The starting design is a 93-residue helical minibinder set against a DUF3606 domain-containing protein from Pseudomonas.

Target sequence: MSDERIEDCDQARYHAQLAEQLGITLEELEEWMVDEEELLDDAGHITGHAVHFLKSIPLDLRARVRGMAGEYTAHTGVVPLDEV

Starting design: SAEEELARRKARVIALLNRVDREKGRMSAEEVREVIREILEAMMAGGIEENLRLVDSGDLEEVRARLVPYKPFRPYLVYLYKVMKLYVRLAAQ

Structure prediction before any mutation:
Amino acid sequence: MSDERIEDCDQARYHAQLAEQLGITLEELEEWMVDEEELLDDAGHITGHAVHFLKSIPLDLRARVRGMAGEYTAHTGVVPLDEV
Amino acid sequence: SAEEELARRKARVIALLNRVDREKGRMSAEEVREVIREILEAMMAGGIEENLRLVDSGDLEEVRARLVPYKPFRPYLVYLYKVMKLYVRLAAQ
Repeated sequence: MSDERIEDCDQARYHAQLAEQLGITLEELEEWMVDEEELLDDAGHITGHAVHFLKSIPLDLRARVRGMAGEYTAHTGVVPLDEV
Repeated sequence: SAEEELARRKARVIALLNRVDREKGRMSAEEVREVIREILEAMMAGGIEENLRLVDSGDLEEVRARLVPYKPFRPYLVYLYKVMKLYVRLAAQ
């Protein structure tokens, strides 16, 4: 009952910040993203994120994603939540 | 009705995901695996036992490549995958 929505506000805010950089809506990202990973420099600081999509992602949506770094992977830079 | 059943299944998936988020520092690998099974059952995902075998093997790239939930549950997929990664980490300890 109290769990009728995902309650991790930092995760939802995090996904929204990723979606903004990718140029798609949060709803589109959450529907088609299967994984996200931190990208790190040699010192271990976050430099961005790798976002992995389902292979079934619609071609029209994939064509709108900014930062595509592979057939089903896009990269973002840092997002505001990375600095906390 | 079909709409009411879907809403109940979504609520069940959300509850299970929220439980893991709240309790992950205190959950055993076995408890996390059971939650994964319950989520897969709630989603009406095909190949539940096959997915569990893949997760047990630690082959998360293959799970990621093959995980195809029923369309209404796609927004929860990234969260399920995070739970699967948690399981693999705990099982490796």

The binder's helix 1 lies along the target's E4 to D8. Helices 4 and 5 cover the target's V34 and L54 and bring positive side chains up to its acidic E31, D35 and E36. All structures and binding outcomes here are computed, and none has been measured.

## Position 64

Does R to H at position 64 improve predicted binding, or is it a liability? It improves it greatly. On helix 4, arginine rests against the target's V34 and H52 and forms a salt bridge with D35. Histidine gives up that bridge, hydrogen bonds to the target's M33 backbone and nestles against V34 and L54. A compact ring may suit this greasy patch better, though the whole binder also shifts. This becomes the best design so far.

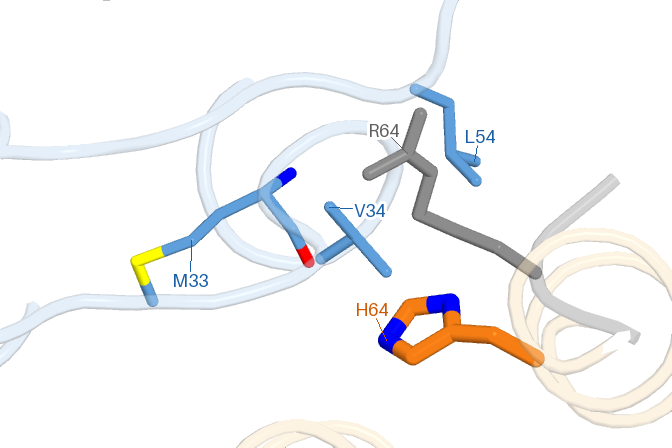
R to H at position 64 near the target's M33, V34 and L54, with the old binder laid onto the new pose, the old side chain gray, the new one orange and target residues blue. Throughout, dashed lines are the polar contacts of just the one model drawn; the discussion ignores those that don't recur across predictions.

## Position 74

What, is the predicted binding consequence of R to E at position 74? Decline, and a steep one. This helix 5 arginine lies against the target's E30 and E31. Glutamate probably repels them, and the variant has no reliable modelled placement.

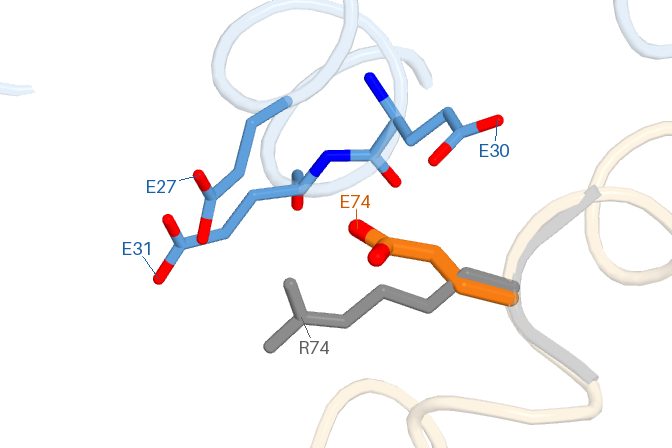
R to E at position 74 near the target's E27, E30 and E31, with the variant laid onto the earlier design's pose.

## Position 82

Is the variant with K to E at position 82 predicted to bind more strongly? No, much more weakly. From helix 5, lysine forms salt bridges with the target's D35 and E36 and hydrogen bonds to the E36 backbone. Glutamate can do neither, which likely explains why no dependable complex emerges.

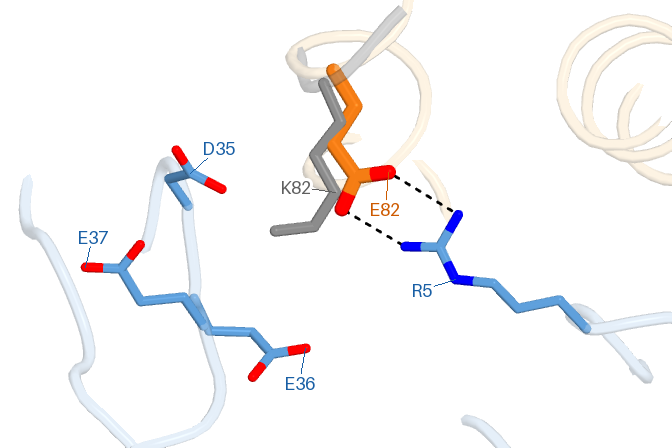
K to E at position 82 beside the target's R5, D35, E36 and E37.

## Positions 22 and 85

Is the predicted effect on affinity of R to G at position 22, with K to I at position 85, positive, negative or null? Strongly negative. The binder's R22, on helix 1, only grazes the target's D3 and E4, while its K85, on helix 5, pairs with D35. Neither replacement keeps a lasting contact, and helix 1 loses its links to the target's R5. The missing charge at 85 could be responsible, as could glycine loosening the helix.

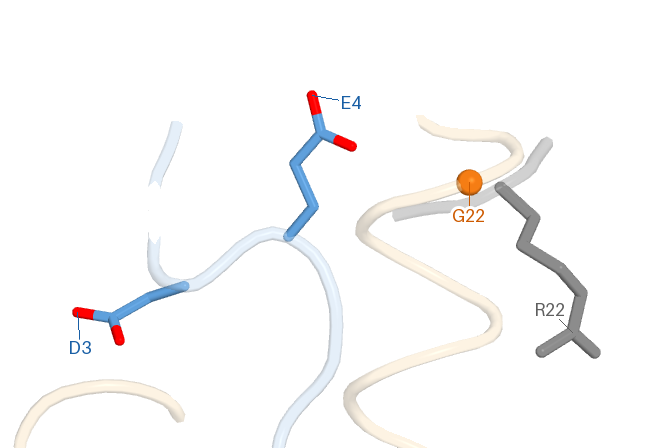
R to G at position 22 beside the target's D3 and E4.

## Positions 22 and 61

Do R to H at position 22 and E to I at position 61 help predicted binding, or are they a liability? They are a serious liability. The binder's R22 makes little contact, but its E61, on helix 4, hydrogen bonds to the target's K55 backbone, which an isoleucine side chain cannot do. The variant docks uncertainly, and neither change can be singled out.

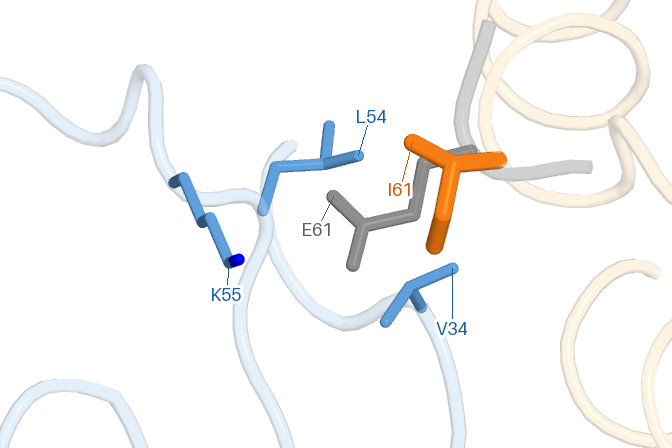
E to I at position 61 beside the target's V34, L54 and K55.

## Positions 61 and 79

What verdict describes predicted binding after E to K at position 61 and Y to F at position 79? Decline, by a wide margin. Lysine brings a like charge toward the target's K55. On helix 5, Y79 touches the target's I6 and hydrogen bonds to Q11 through a hydroxyl that phenylalanine lacks. Either change might explain why the model cannot place the binder with confidence.

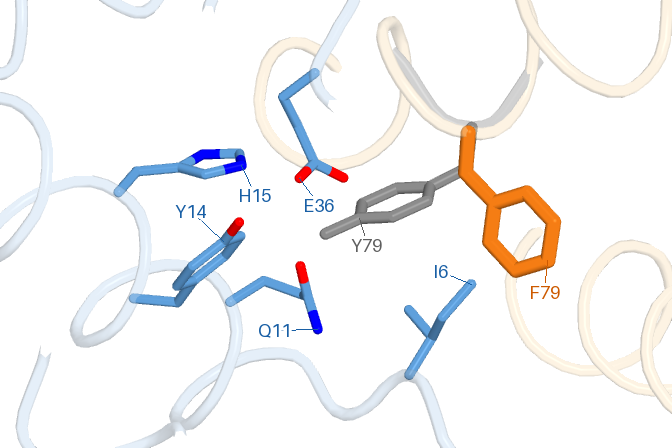
Y to F at position 79 near the target's I6, Q11, Y14, H15 and E36, with the variant laid onto the earlier design's pose.

## Positions 76 and 79

Do Y to R at position 76 and Y to I at position 79 make a stronger predicted binder? No, a far weaker one. On helix 5, R76 replaces tyrosine's hydrogen bond to the target's D8 with a salt bridge and reaches I6 and Q11. The binder's I79 still touches the target's I6 but loses Q11, and its K82 lets go of D35. These losses may outweigh the new charge pair.

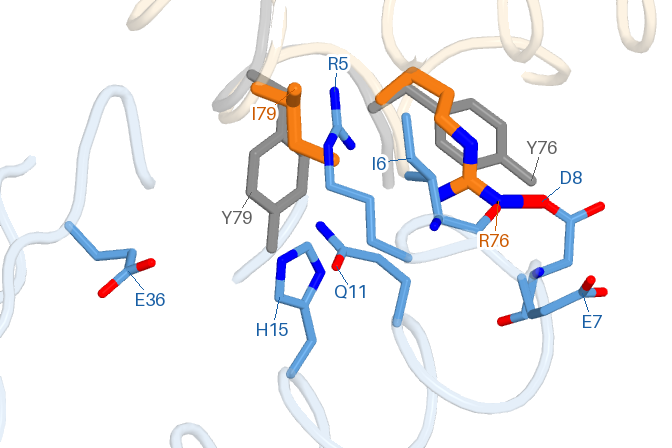
Y to R at position 76 and Y to I at position 79 among the target's R5, I6, E7, D8, Q11, H15 and E36.

## Position 76

Is Y to R at position 76, on its own, positive, negative or null for predicted affinity? Sharply negative, with no trustworthy docked structure. Arginine looks like a natural partner for the target's D8, so charge alone does not explain this. Tyrosine's flat ring may position its hydrogen bond in a way a flexible chain cannot.

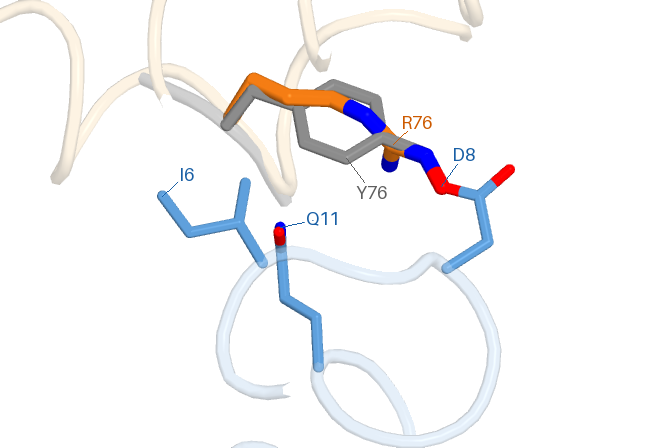
Y to R at position 76 beside the target's I6, D8 and Q11.

## Position 82

Does K to H at position 82 improve modelled binding, or is it a liability? It's a major liability. Histidine hydrogen bonds to the target's D35 and the E36 backbone, but lysine's salt bridges disappear. Since histidine is mostly uncharged, this suggests that the site needs positive charge as well as polarity.

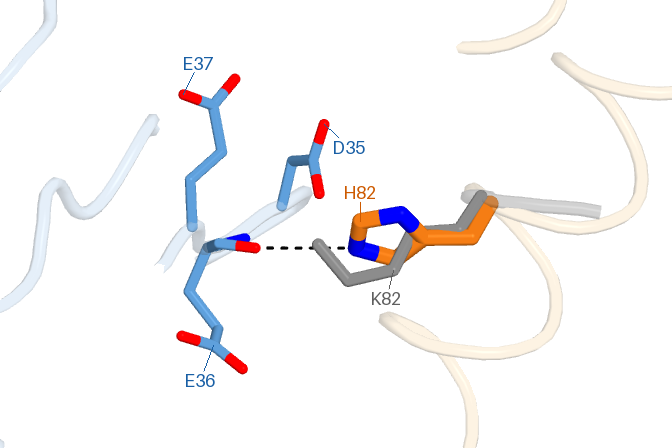
K to H at position 82 beside the target's D35, E36 and E37.

## Position 22

What is the predicted consequence for binding of R to N at position 22? None to speak of, so the change is not kept. Asparagine drops arginine's faint touch on the target's D3 and E4, and helix 1 again loses its links to the target's R5. Those contacts appear dispensable, so their loss alone probably does not explain the earlier drop with G22 and I85.

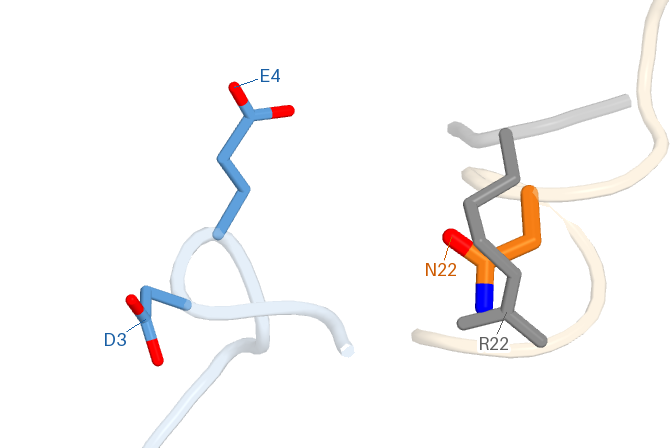
R to N at position 22 beside the target's D3 and E4.

## Position 85

Is the variant with K to R at position 85 expected to bind more strongly? No, about as well, and lysine stays. Both side chains form a salt bridge with the target's D35, so charge seems to matter more here than shape.

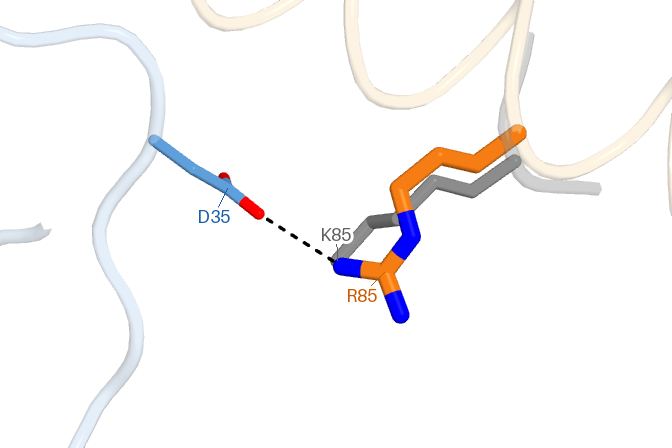
K to R at position 85 beside the target's D35.

## Positions 10 and 82

Is the computed effect on affinity of K to N at position 10, plus K to H at position 82, positive, negative or null? Heavily negative. On helix 1, position 10 trades a salt bridge with the target's D8 for a hydrogen bond, while H82 keeps only a hydrogen bond to the target's D35. Histidine at 82 is already costly alone, so this says little about position 10.

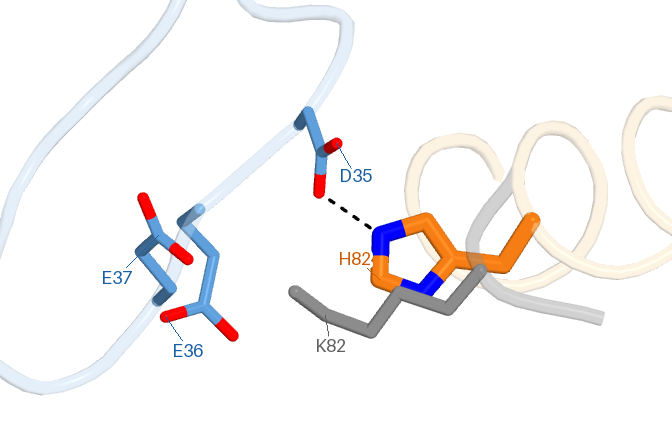
K to H at position 82 beside the target's D35, E36 and E37.

## Positions 65 and 75

Do A to K at position 65 and P to R at position 75 improve predicted binding, or are they a liability? They improve it. On helix 4, alanine just brushes the target's L54, whereas lysine lies along L54 and S56. On helix 5, proline hardly reaches the target's H15 and E30, whereas arginine forms salt bridges with D8 and E30 and leans on Q11, A12 and H15. Longer side chains seem to fill unused space, though the credit cannot be divided. Both changes enter the best design so far.

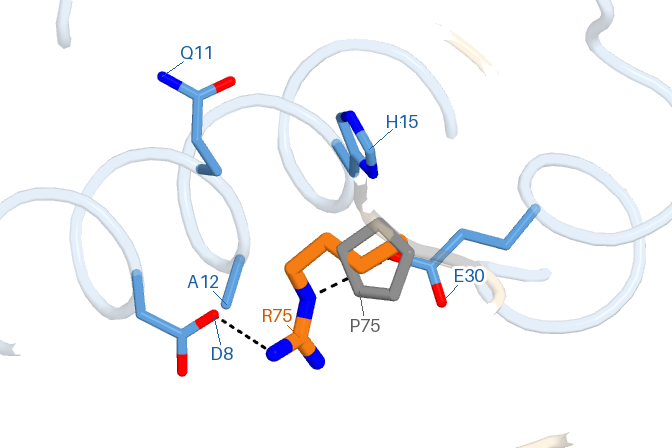
P to R at position 75 among the target's D8, Q11, A12, H15 and E30.

## Position 81

Which word sums up predicted binding with Y to K at position 81? Decline, and a large one. This helix 5 tyrosine covers the target's V34 and D35. Lysine offers D35 an opposite charge but lacks the broad ring, which may be why the modelled complex becomes unreliable.

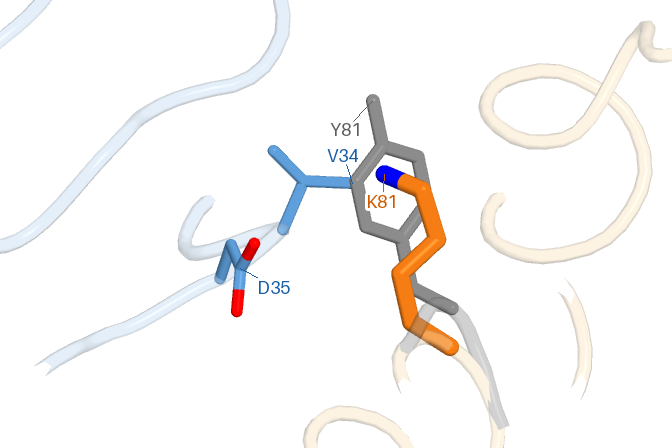
Y to K at position 81 beside the target's V34 and D35.

## Positions 76 and 81

Do Y to I at position 76 and Y to L at position 81 give a stronger predicted binder? No, a much weaker one, with no convincing placement. Isoleucine cannot hydrogen bond to the target's D8, and leucine offers less surface to its V34 and D35. Greasy side chains apparently cannot replace both rings at once.

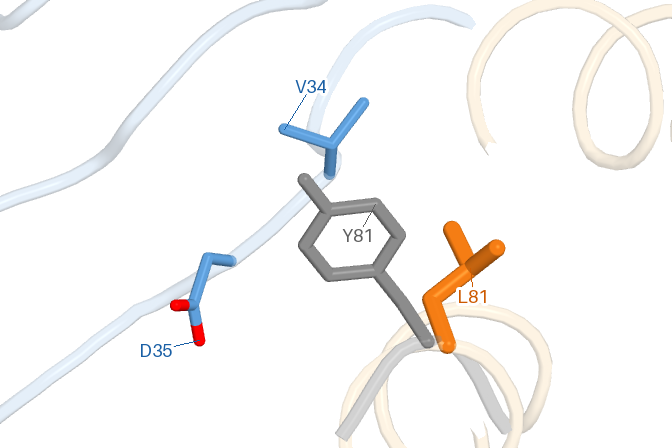
Y to L at position 81 beside the target's V34 and D35.

## Position 82

Is the expected effect on affinity of K to Y at position 82 positive, negative or null? Strongly negative. Lysine's bonds to the target's D35 and E36 vanish, and tyrosine finds no consistent partner. The binder's Y81 also slips off D35. Again, the missing positive charge is the likely cause.

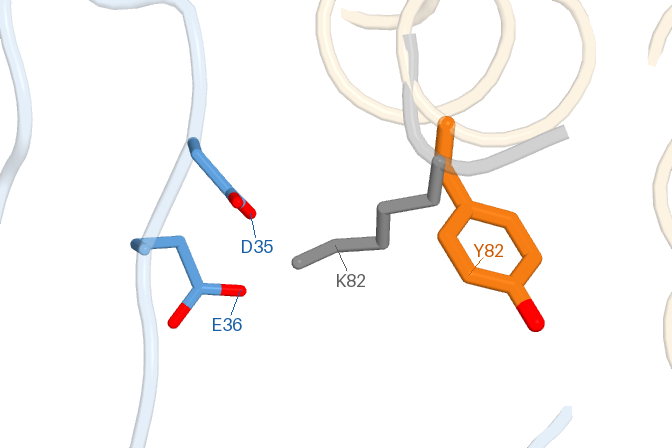
K to Y at position 82 beside the target's D35 and E36.

## Position 79

Does Y to H at position 79 help computed binding, or is it a liability? It helps. Histidine keeps tyrosine's hydrogen bond to the target's Q11 and adds contact with I6, while helix 1 regains links to the target's R5 that lapsed when K65 and R75 came in. A smaller polar ring may fit more snugly, though the contacts differ too little to be sure. The change joins the best design so far.

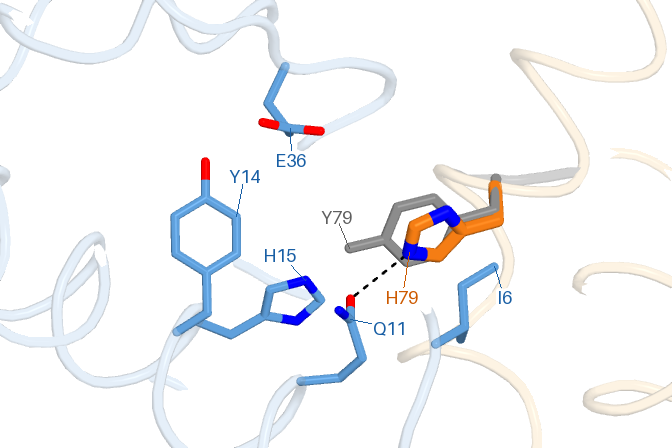
Y to H at position 79 among the target's I6, Q11, Y14, H15 and E36.

## Positions 61 and 82

What, follows for predicted binding from E to D at position 61 and K to I at position 82? Decline. The shorter aspartate still touches the target's L54 but loses glutamate's salt bridge and backbone hydrogen bond with K55. Isoleucine merely rests on the target's D35, without lysine's bonds to D35 and E36. Either loss could account for the drop.

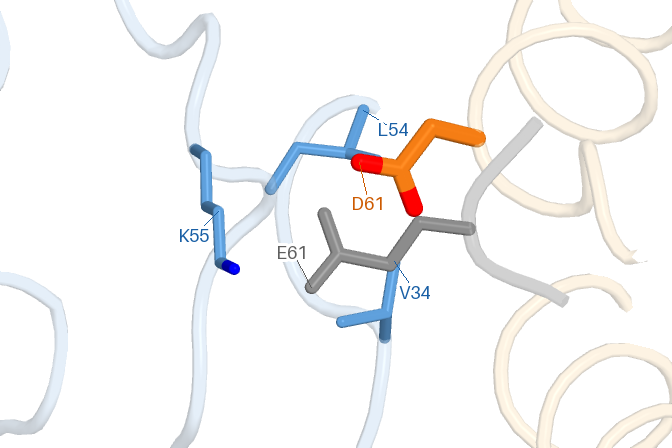
E to D at position 61 beside the target's V34, L54 and K55.

## The resulting design

The best design overall carries R to H at position 64, A to K at position 65, P to R at position 75 and Y to H at position 79. It is predicted to bind far better than the start, with a confidently modelled interface.

Final sequence: SAEEELARRKARVIALLNRVDREKGRMSAEEVREVIREILEAMMAGGIEENLRLVDSGDLEEVHKRLVPYKPFRRYLVHLYKVMKLYVRLAAQ

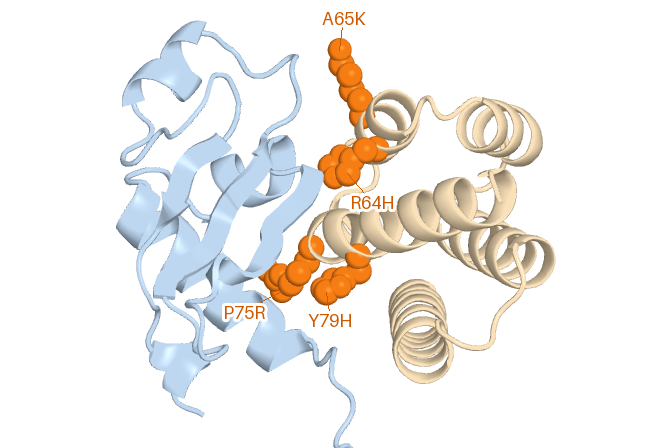
The whole final complex, with the target pale blue, the binder pale orange and the side chains that differ from the start as orange spheres.

## What this target wants

The predictions favor a helix 5 that meets the target's acids with positive charge. That means lysine at 82 for D35 and E36, lysine or arginine at 85 for D35, and arginine at 74 beside E31. Arginine at 75, reaching D8 and E30, is favored together with lysine at 65 on helix 4.

They also favor rings that can both pack and hydrogen bond: histidine at 64 against the target's M33, V34 and L54, tyrosine at 76 by D8, histidine at 79 by I6 and Q11, and tyrosine at 81 over V34 and D35. Glutamate at 61 appears to suit the target's K55, although it is never changed alone, while position 22 tolerates asparagine.

The predictions argue against glutamate at 74 or 82, against uncharged side chains at 82, and against trading the tyrosines at 76 or 81 for positive residues simply because an acid lies nearby.